# Design review: a minibinder against a PIN domain-containing protein

The binder covered a surface of a PIN domain-containing protein made up of one face of a helix, the acidic loop leading into it, and a neighboring patch near the target's N-terminus. Aromatic and aliphatic side chains lay exposed there, interspersed with charged ones.

Target sequence: MRPIYIDVCALSRPFDDQSFLRIRLETEALNLILLNVREGRYTLLISPVHLNEIEAISETYERVELLLILDKLGEPIKVDLTKTRERAEELVKLNFGVADAAHIAFAEQAGAQFITCDDILIKKCLKHQMKVWCGSPVTFCEKEDLK

The starting design was a helical minibinder of 94 residues: NKEKEVEEIFNKYMEAYKNGDYQKKQKYAKELYDNPEYQKIMIKFLIEMFEKLFDDEKAKKLIKKAKEAIKNGEELEKEDFFKMILKLARKLFQ

Here is the predicted structure of the unmutated complex.
């Protein structure tokens, strides 16, 4: 079982303006990853940060669809919350945003590969010693040889 | 008539669902919700299809809420309406 953790910006890519080539490519990569979760190749992990961010989405249809996707395909994360909070605080001191730090801390505590569409976040993950693989949906599909 | 208009919009929603066009799915789902006449017709269709296709407790709760909205002449909550359309589309597409 290979755990993965997808942040909300990546999960929500299909709802973004598809007239941009990058957004279409990221959407296609995300859909391919989710197909492989449905087929049992990966375990998609969900944290409380997902629920907090999705509940803040103003578009009702998007919020409902994302919650249903996570309900069908996702597995609630089970990690030591004290260790996770301590790690998130360390990441904030390294200038990660609070939500980003929480996402990464959960992914690290679960040993999950971290997938995001945020280029700045990916660069930060590469700059610092992250305990898990970090990259975009497109890069993930390439390294996993998904078709 | 209004029933035919609802059917046409739902068919466009299903086409968008099939094509993975999330923006069009959102557009047509909102179109069905935002018009009170369309919403009422769509809710009745959703109840009928849910009773035929689903038997889990979450589906039964949604059916109960939808029937109560029709009985009381009230709108179904937007989240429940979209949840029903999405669950139905998923069931019909597989």

In the starting model, the binder's second and fifth helices made most of the contacts. They lay against target Thr60, Tyr61, Val64, Glu65 and Leu68, while the beginning of the second helix reached toward target Pro14 and Phe15. All structures and outcomes described here are model predictions, with no experimental testing behind them. Each trial was compared with the parent sequence, meaning the best design up to that point.

## Around target Tyr61

In trial 1, Gln26Met in the binder's second helix was computed to be favorable. The glutamine had hydrogen-bonded to target Glu59 and rested against Tyr61. Methionine gave up the hydrogen bond and packed against both residues, while binder Gln23 gained a hydrogen bond to the backbone of target Phe15. A flexible, nonpolar side chain can fit between an aromatic ring and the carbon portion of a glutamate, although the benefit may have depended on the surrounding binder residues. Met26 entered the parent sequence.

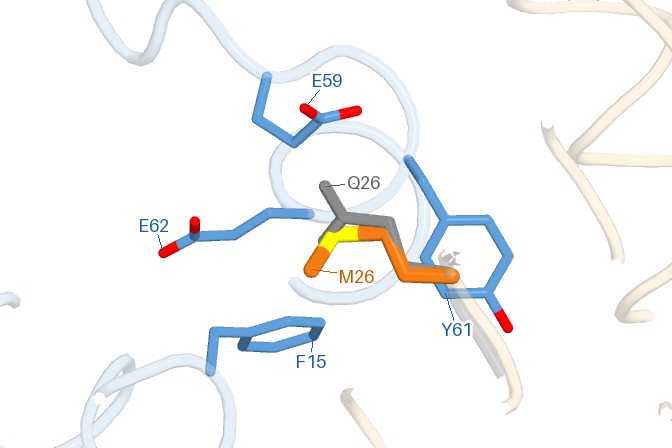
Gln26Met beside target Phe15, Glu59, Tyr61 and Glu62, with the old side chain in gray, the new one in orange and the target's residues in blue. These views use one predicted model apiece and draw its polar contacts as dashes; the discussion ignores those that don't recur across predictions.

Trial 2 combined Tyr13Arg with Lys30Leu and was computed to be strongly unfavorable. In the parent sequence, Tyr13 of the first helix had both packed against target Tyr61 and hydrogen-bonded to it, and Lys30 of the second helix had formed a salt bridge with target Glu59. The variant could not be placed reliably on the target, so its new contacts were unknown. Losing the aromatic partner of Tyr61, losing the charge beside Glu59, or both could have been responsible. Neither mutation was kept.

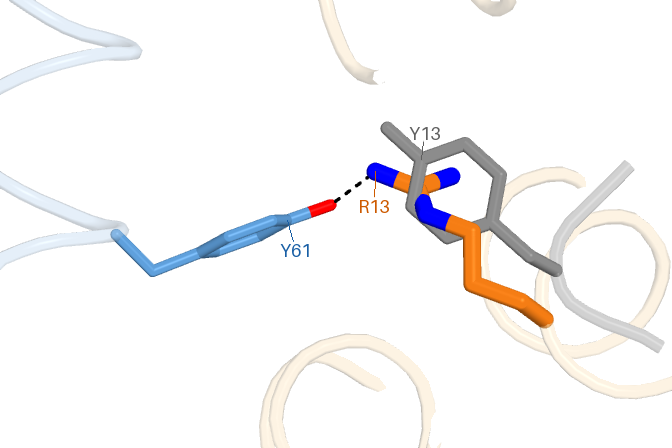
Tyr13Arg in the binder, shown with target Tyr61.

## The face of the target helix

Leu86Ile, the mutation in trial 3, was computed to be favorable. From the binder's fifth helix, leucine had touched target Tyr61, Val64, Glu65 and Leu68, and isoleucine kept all but Val64 in this model. Elsewhere, binder Glu79 packed against target Thr60, and binder Arg90 settled against Leu68 and hydrogen-bonded to its backbone. Isoleucine is as hydrophobic as leucine but branches closer to the main chain, which may have let the helix seat differently. Ile86 was carried forward.

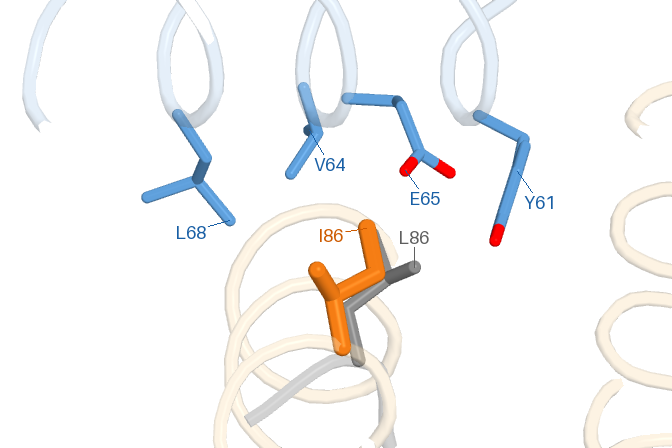
Leu86Ile facing target Tyr61, Val64, Glu65 and Leu68.

## The Phe15 patch and neighboring Glu65

Trial 4 introduced Tyr22Trp and Gln23Val at the start of the second helix, a pair computed to be favorable. Tyr22 had lain against target Pro14, Phe15, Glu65 and Ile69. Tryptophan left Glu65, kept the others, reached Leu34 and formed a hydrogen bond with Asn31. Its larger ring system and indole NH seemed well matched to a hydrophobic patch with a polar edge. Valine traded the hydrogen bonds of Gln23 to the backbone of target Phe15 and Asp16 for nonpolar contact with Phe15. Both mutations joined the parent sequence, with their separate contributions unresolved.

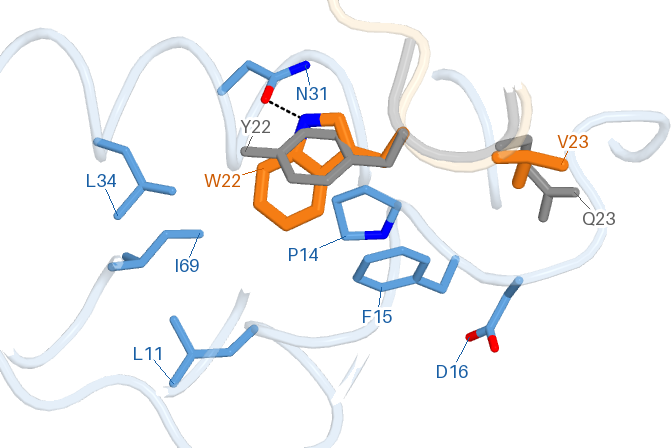
Tyr22Trp and Gln23Val among target Leu11, Pro14, Phe15, Asp16, Asn31, Leu34 and Ile69.

In trial 5, Lys25Ala was computed to be unfavorable by a wide margin. This second-helix lysine had packed against target Tyr61 while its amino group formed a salt bridge with Glu65. Alanine only grazed Tyr61 and offered no charge. Binder Arg90 paired with Glu65 instead and lost its contact with target Lys72, but this did not rescue the design. The site therefore appeared to need the lysine's length, its charge or both, and Lys25 stayed.

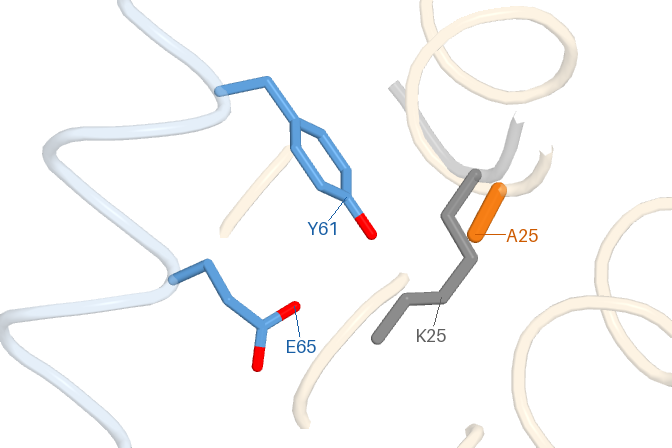
Lys25Ala next to target Tyr61 and Glu65.

## The rim, from Asn31 to Asp71

The pairing of Gly20Asn and Lys58Arg in trial 6 was computed to be favorable. Gly20, in the loop before the binder's second helix, had scarcely reached target Asn31, whereas asparagine supplied a side chain that packed against it. In the fourth helix, Lys58 had made only marginal contact with target Asp71 in the parent model, and the longer arginine formed a salt bridge there. Binder Arg90 lost its contact with target Lys72. Both new residues suited the polar rim, but the trial could not divide the credit between them. They were retained together.

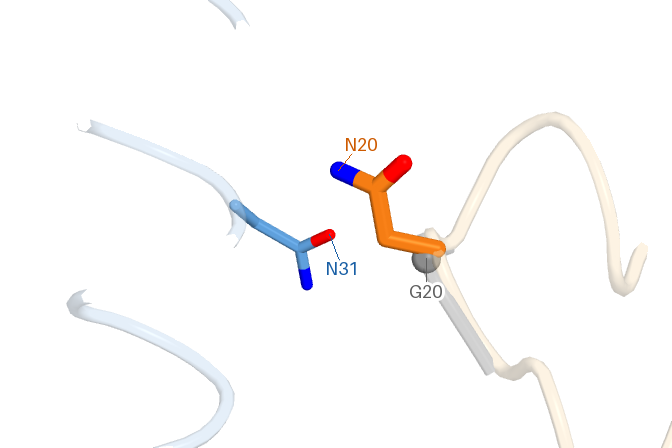
Gly20Asn in the binder, shown with target Asn31.

For trial 7, Asn72Lys with Lys83Met was computed to be essentially neutral. Binder position 72, in the fourth helix, had no lasting contact with the target as either residue. In the fifth helix, Lys83 had lain across target Val64 and Leu68, and methionine touched only Leu68. The carbon chain of lysine probably already supplied the nonpolar surface useful here. The parent sequence was unchanged.

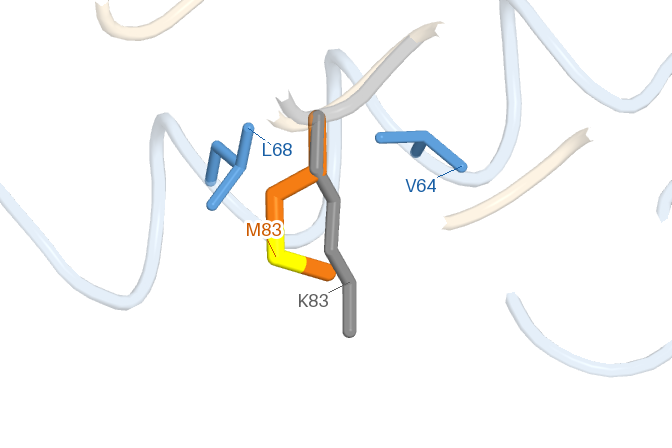
Lys83Met beside target Val64 and Leu68.

Trial 8, Asp56Gly, was computed to make no appreciable difference. Neither side chain at this binder loop position engaged the target steadily, and the model apparently tolerated the lost charge and added flexibility. Asp56 remained.

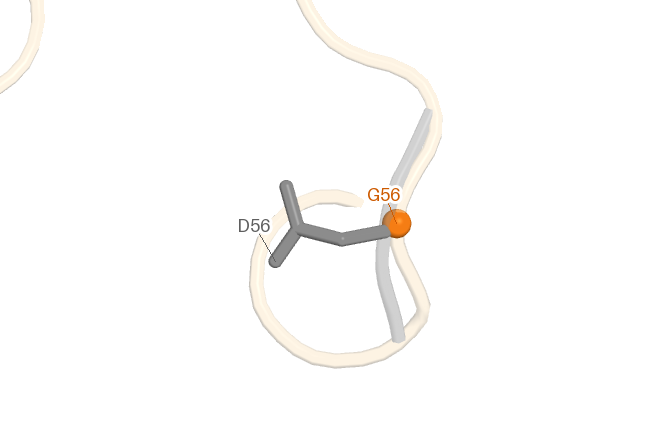
Asp56Gly in the binder, with no target residue near enough to be drawn.

## Target Tyr61 and Glu65

Trial 9 joined Lys25Ala to Glu48Pro, and the combination was computed to be unfavorable. As in trial 5, alanine forfeited the salt bridge to target Glu65 and most of the contact with Tyr61. Binder Tyr17 now hydrogen-bonded to Glu65 and, along with Trp22, packed against it, while binder Lys83 lost touch with target Leu68. Position 48, in the third helix, stayed clear of the interface. Proline can disrupt a helix, but the loss of Lys25 was enough to account for a setback. The contacts did not establish why it was milder than in trial 5. Both mutations were discarded.

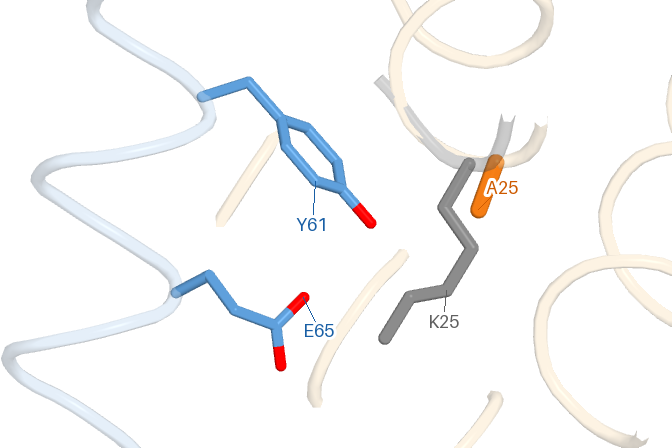
Lys25Ala with target Tyr61 and Glu65.

Glu7Met and Tyr13His, both in the first helix, made up trial 10 and were computed to be highly unfavorable. No dependable binding geometry emerged. Glu7 had made no steady contact with the target, so suspicion fell on the loss of Tyr13 and its packing and hydrogen bond with target Tyr61, although an effect of Met7 could not be excluded. The parent sequence stood.

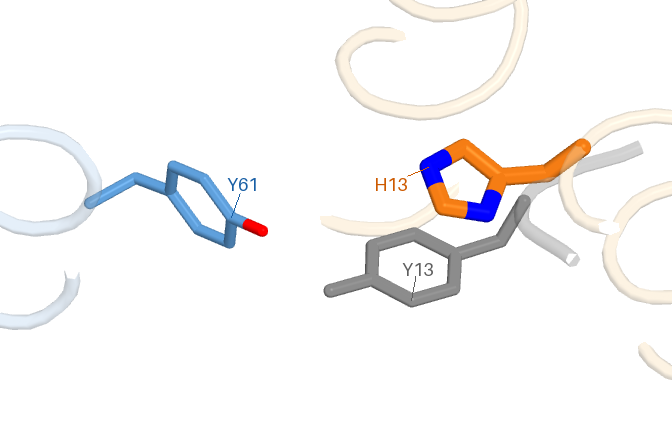
Tyr13His beside target Tyr61, with the variant superimposed on the parent's pose.

In trial 11, Tyr13His together with Lys87Leu was computed to be strongly unfavorable. Histidine no longer engaged target Tyr61 and merely brushed Glu65. In the fifth helix, leucine lost the faint contact that Lys87 had made with target Leu68. Other contacts went too: binder Met26 no longer packed against target Glu59, Lys30 lost its salt bridge to that residue, and Ile86 lost a contact with Val64 present in the current parent. Histidine is shorter than tyrosine and probably could not reach the same partner. Neither mutation was adopted.

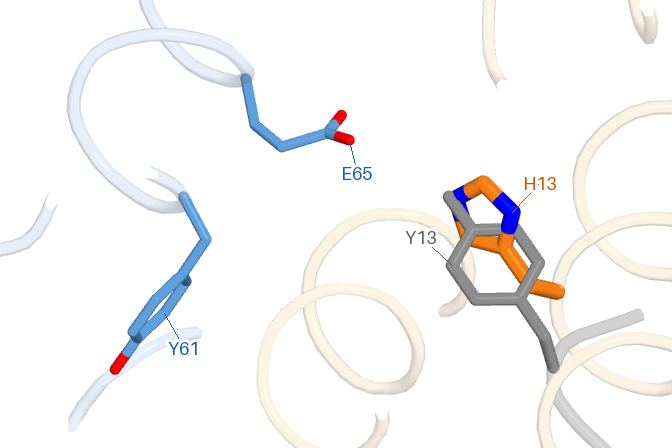
Tyr13His with target Tyr61 and Glu65.

## The edges of the target helix

Trial 12 comprised Met26Gln and Lys78Pro and was computed to be about neutral. The restored glutamine kept methionine's contacts with target Phe15 and Tyr61 and replaced packing against Glu59 with a hydrogen bond. Proline, in the fifth helix, touched target Thr60 just as lysine had. The advantage of methionine in trial 1 may have faded as its neighbors changed, or Pro78 may have offset its loss. The parent sequence kept Met26 and Lys78.

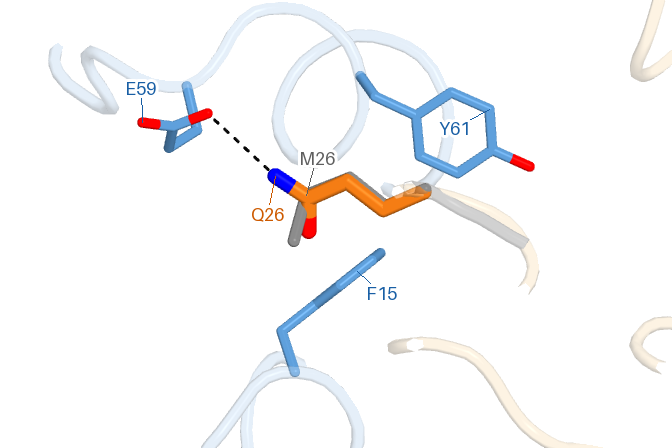
Met26Gln among target Phe15, Glu59 and Tyr61.

Arg58Glu, in trial 13, was computed to have little effect. The charge reversal removed the salt bridge to target Asp71 and left the glutamate without a steady partner. An exposed ion pair competes with water, and this one apparently contributed little. That pointed toward Asn20 as the more useful mutation of trial 6, though it was never tested alone. Arg58 stayed.

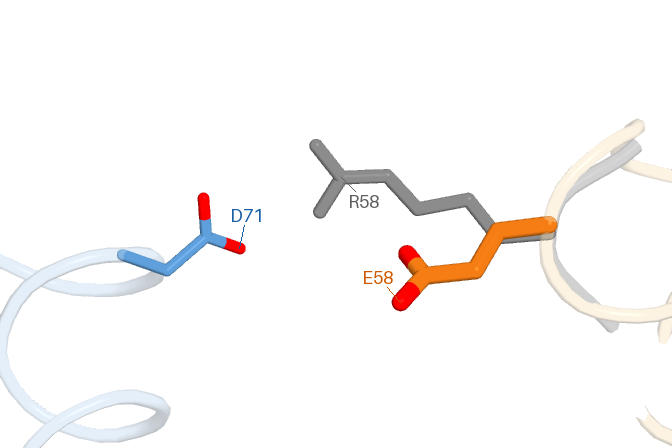
Arg58Glu near target Asp71.

Trial 14 tested Lys83Met by itself, and it was computed to be neutral. Methionine again kept contact with target Leu68 and lost Val64. In agreement with trial 7, either long side chain seemed adequate here, and the lysine was retained.

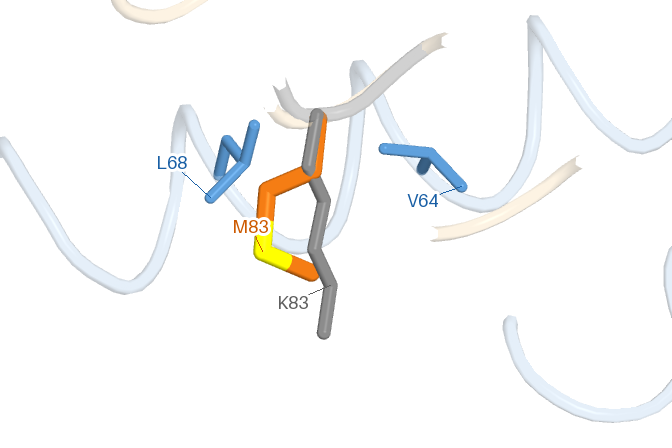
Lys83Met facing target Val64 and Leu68.

In trial 15, Tyr13Phe with Glu79Lys was computed to be very unfavorable, and the complex could not be modelled with confidence. Phenylalanine kept an aromatic ring but lacked the hydroxyl with which Tyr13 could hydrogen-bond to target Tyr61. Glu79, in the fifth helix, had packed against target Thr60 and Val64 and formed a salt bridge with Arg63, which a lysine would be expected to repel. Either change could have caused the loss, and both were rejected.

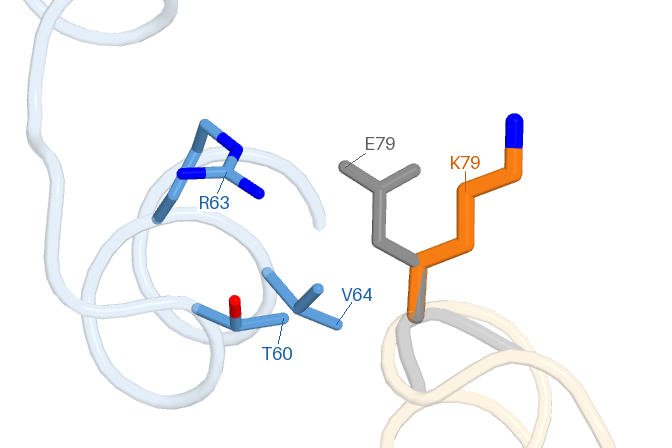
Glu79Lys near target Thr60, Arg63 and Val64, with the variant superimposed on the parent's pose.

Gln94Asp, in trial 16, was computed to leave the design about as it was. Neither residue at the binder's C-terminus made steady contact with the target, so the added negative charge found no lasting partner. It was not carried forward.

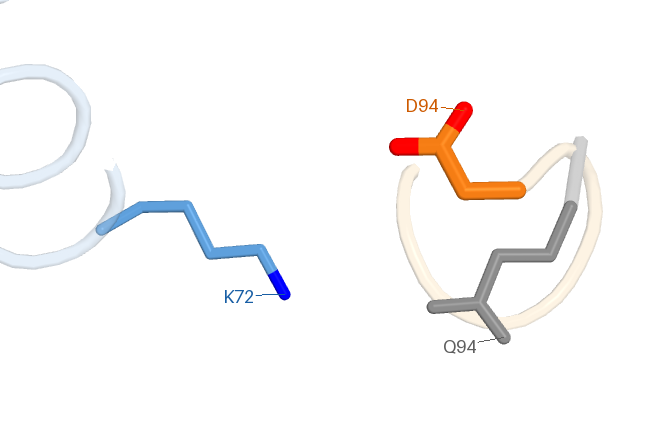
Gln94Asp at the binder's C-terminus, shown with target Lys72.

## The interface as a whole

The best design was the one reached in trial 6, carrying Gly20Asn, Tyr22Trp, Gln23Val, Gln26Met, Lys58Arg and Leu86Ile. It was computed to be far more favorable than the starting design, and its interface was predicted with confidence.

Its sequence was: NKEKEVEEIFNKYMEAYKNNDWVKKMKYAKELYDNPEYQKIMIKFLIEMFEKLFDDERAKKLIKKAKEAIKNGEELEKEDFFKMIIKLARKLFQ

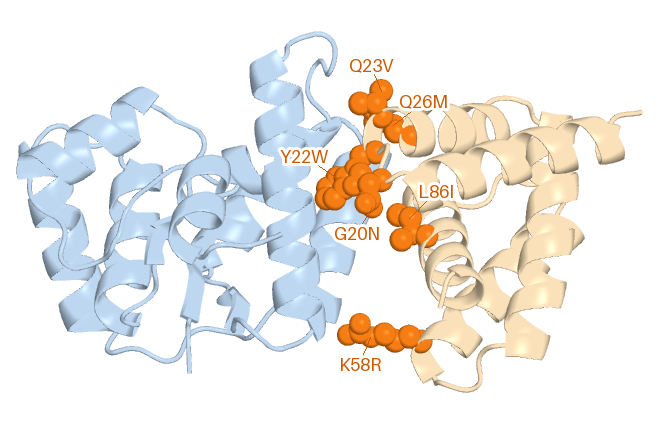
The whole final complex, with the target in pale blue, the binder in pale orange and the side chains that differ from the start as orange spheres.

The predictions favored a binder that surrounded target Tyr61, here with Tyr13, Lys25, Met26, Ala29, Phe82 and Ile86. The clearest requirement was at binder position 25, where a long, positively charged side chain covered Tyr61 and paired with target Glu65. Tyrosine at position 13 also looked important, since every variant lacking it fared much worse, although each carried a second mutation.

Around this center, the models favored isoleucine over leucine at position 86 against the target helix, and a large aromatic residue at 22 together with a small hydrophobic one at 23 on the Phe15 patch. Asparagine at 20 plausibly helped beside target Asn31. Position 26 accepted methionine or glutamine, and position 83 lysine or methionine, while positions 56, 58, 72 and 94 tolerated the changes tried.

The predictions argued against truncating Lys25 or replacing Tyr13. With less certainty, they also argued against removing the positive charge of binder Lys30 beside target Glu59, or reversing the negative charge of binder Glu79 beside target Arg63.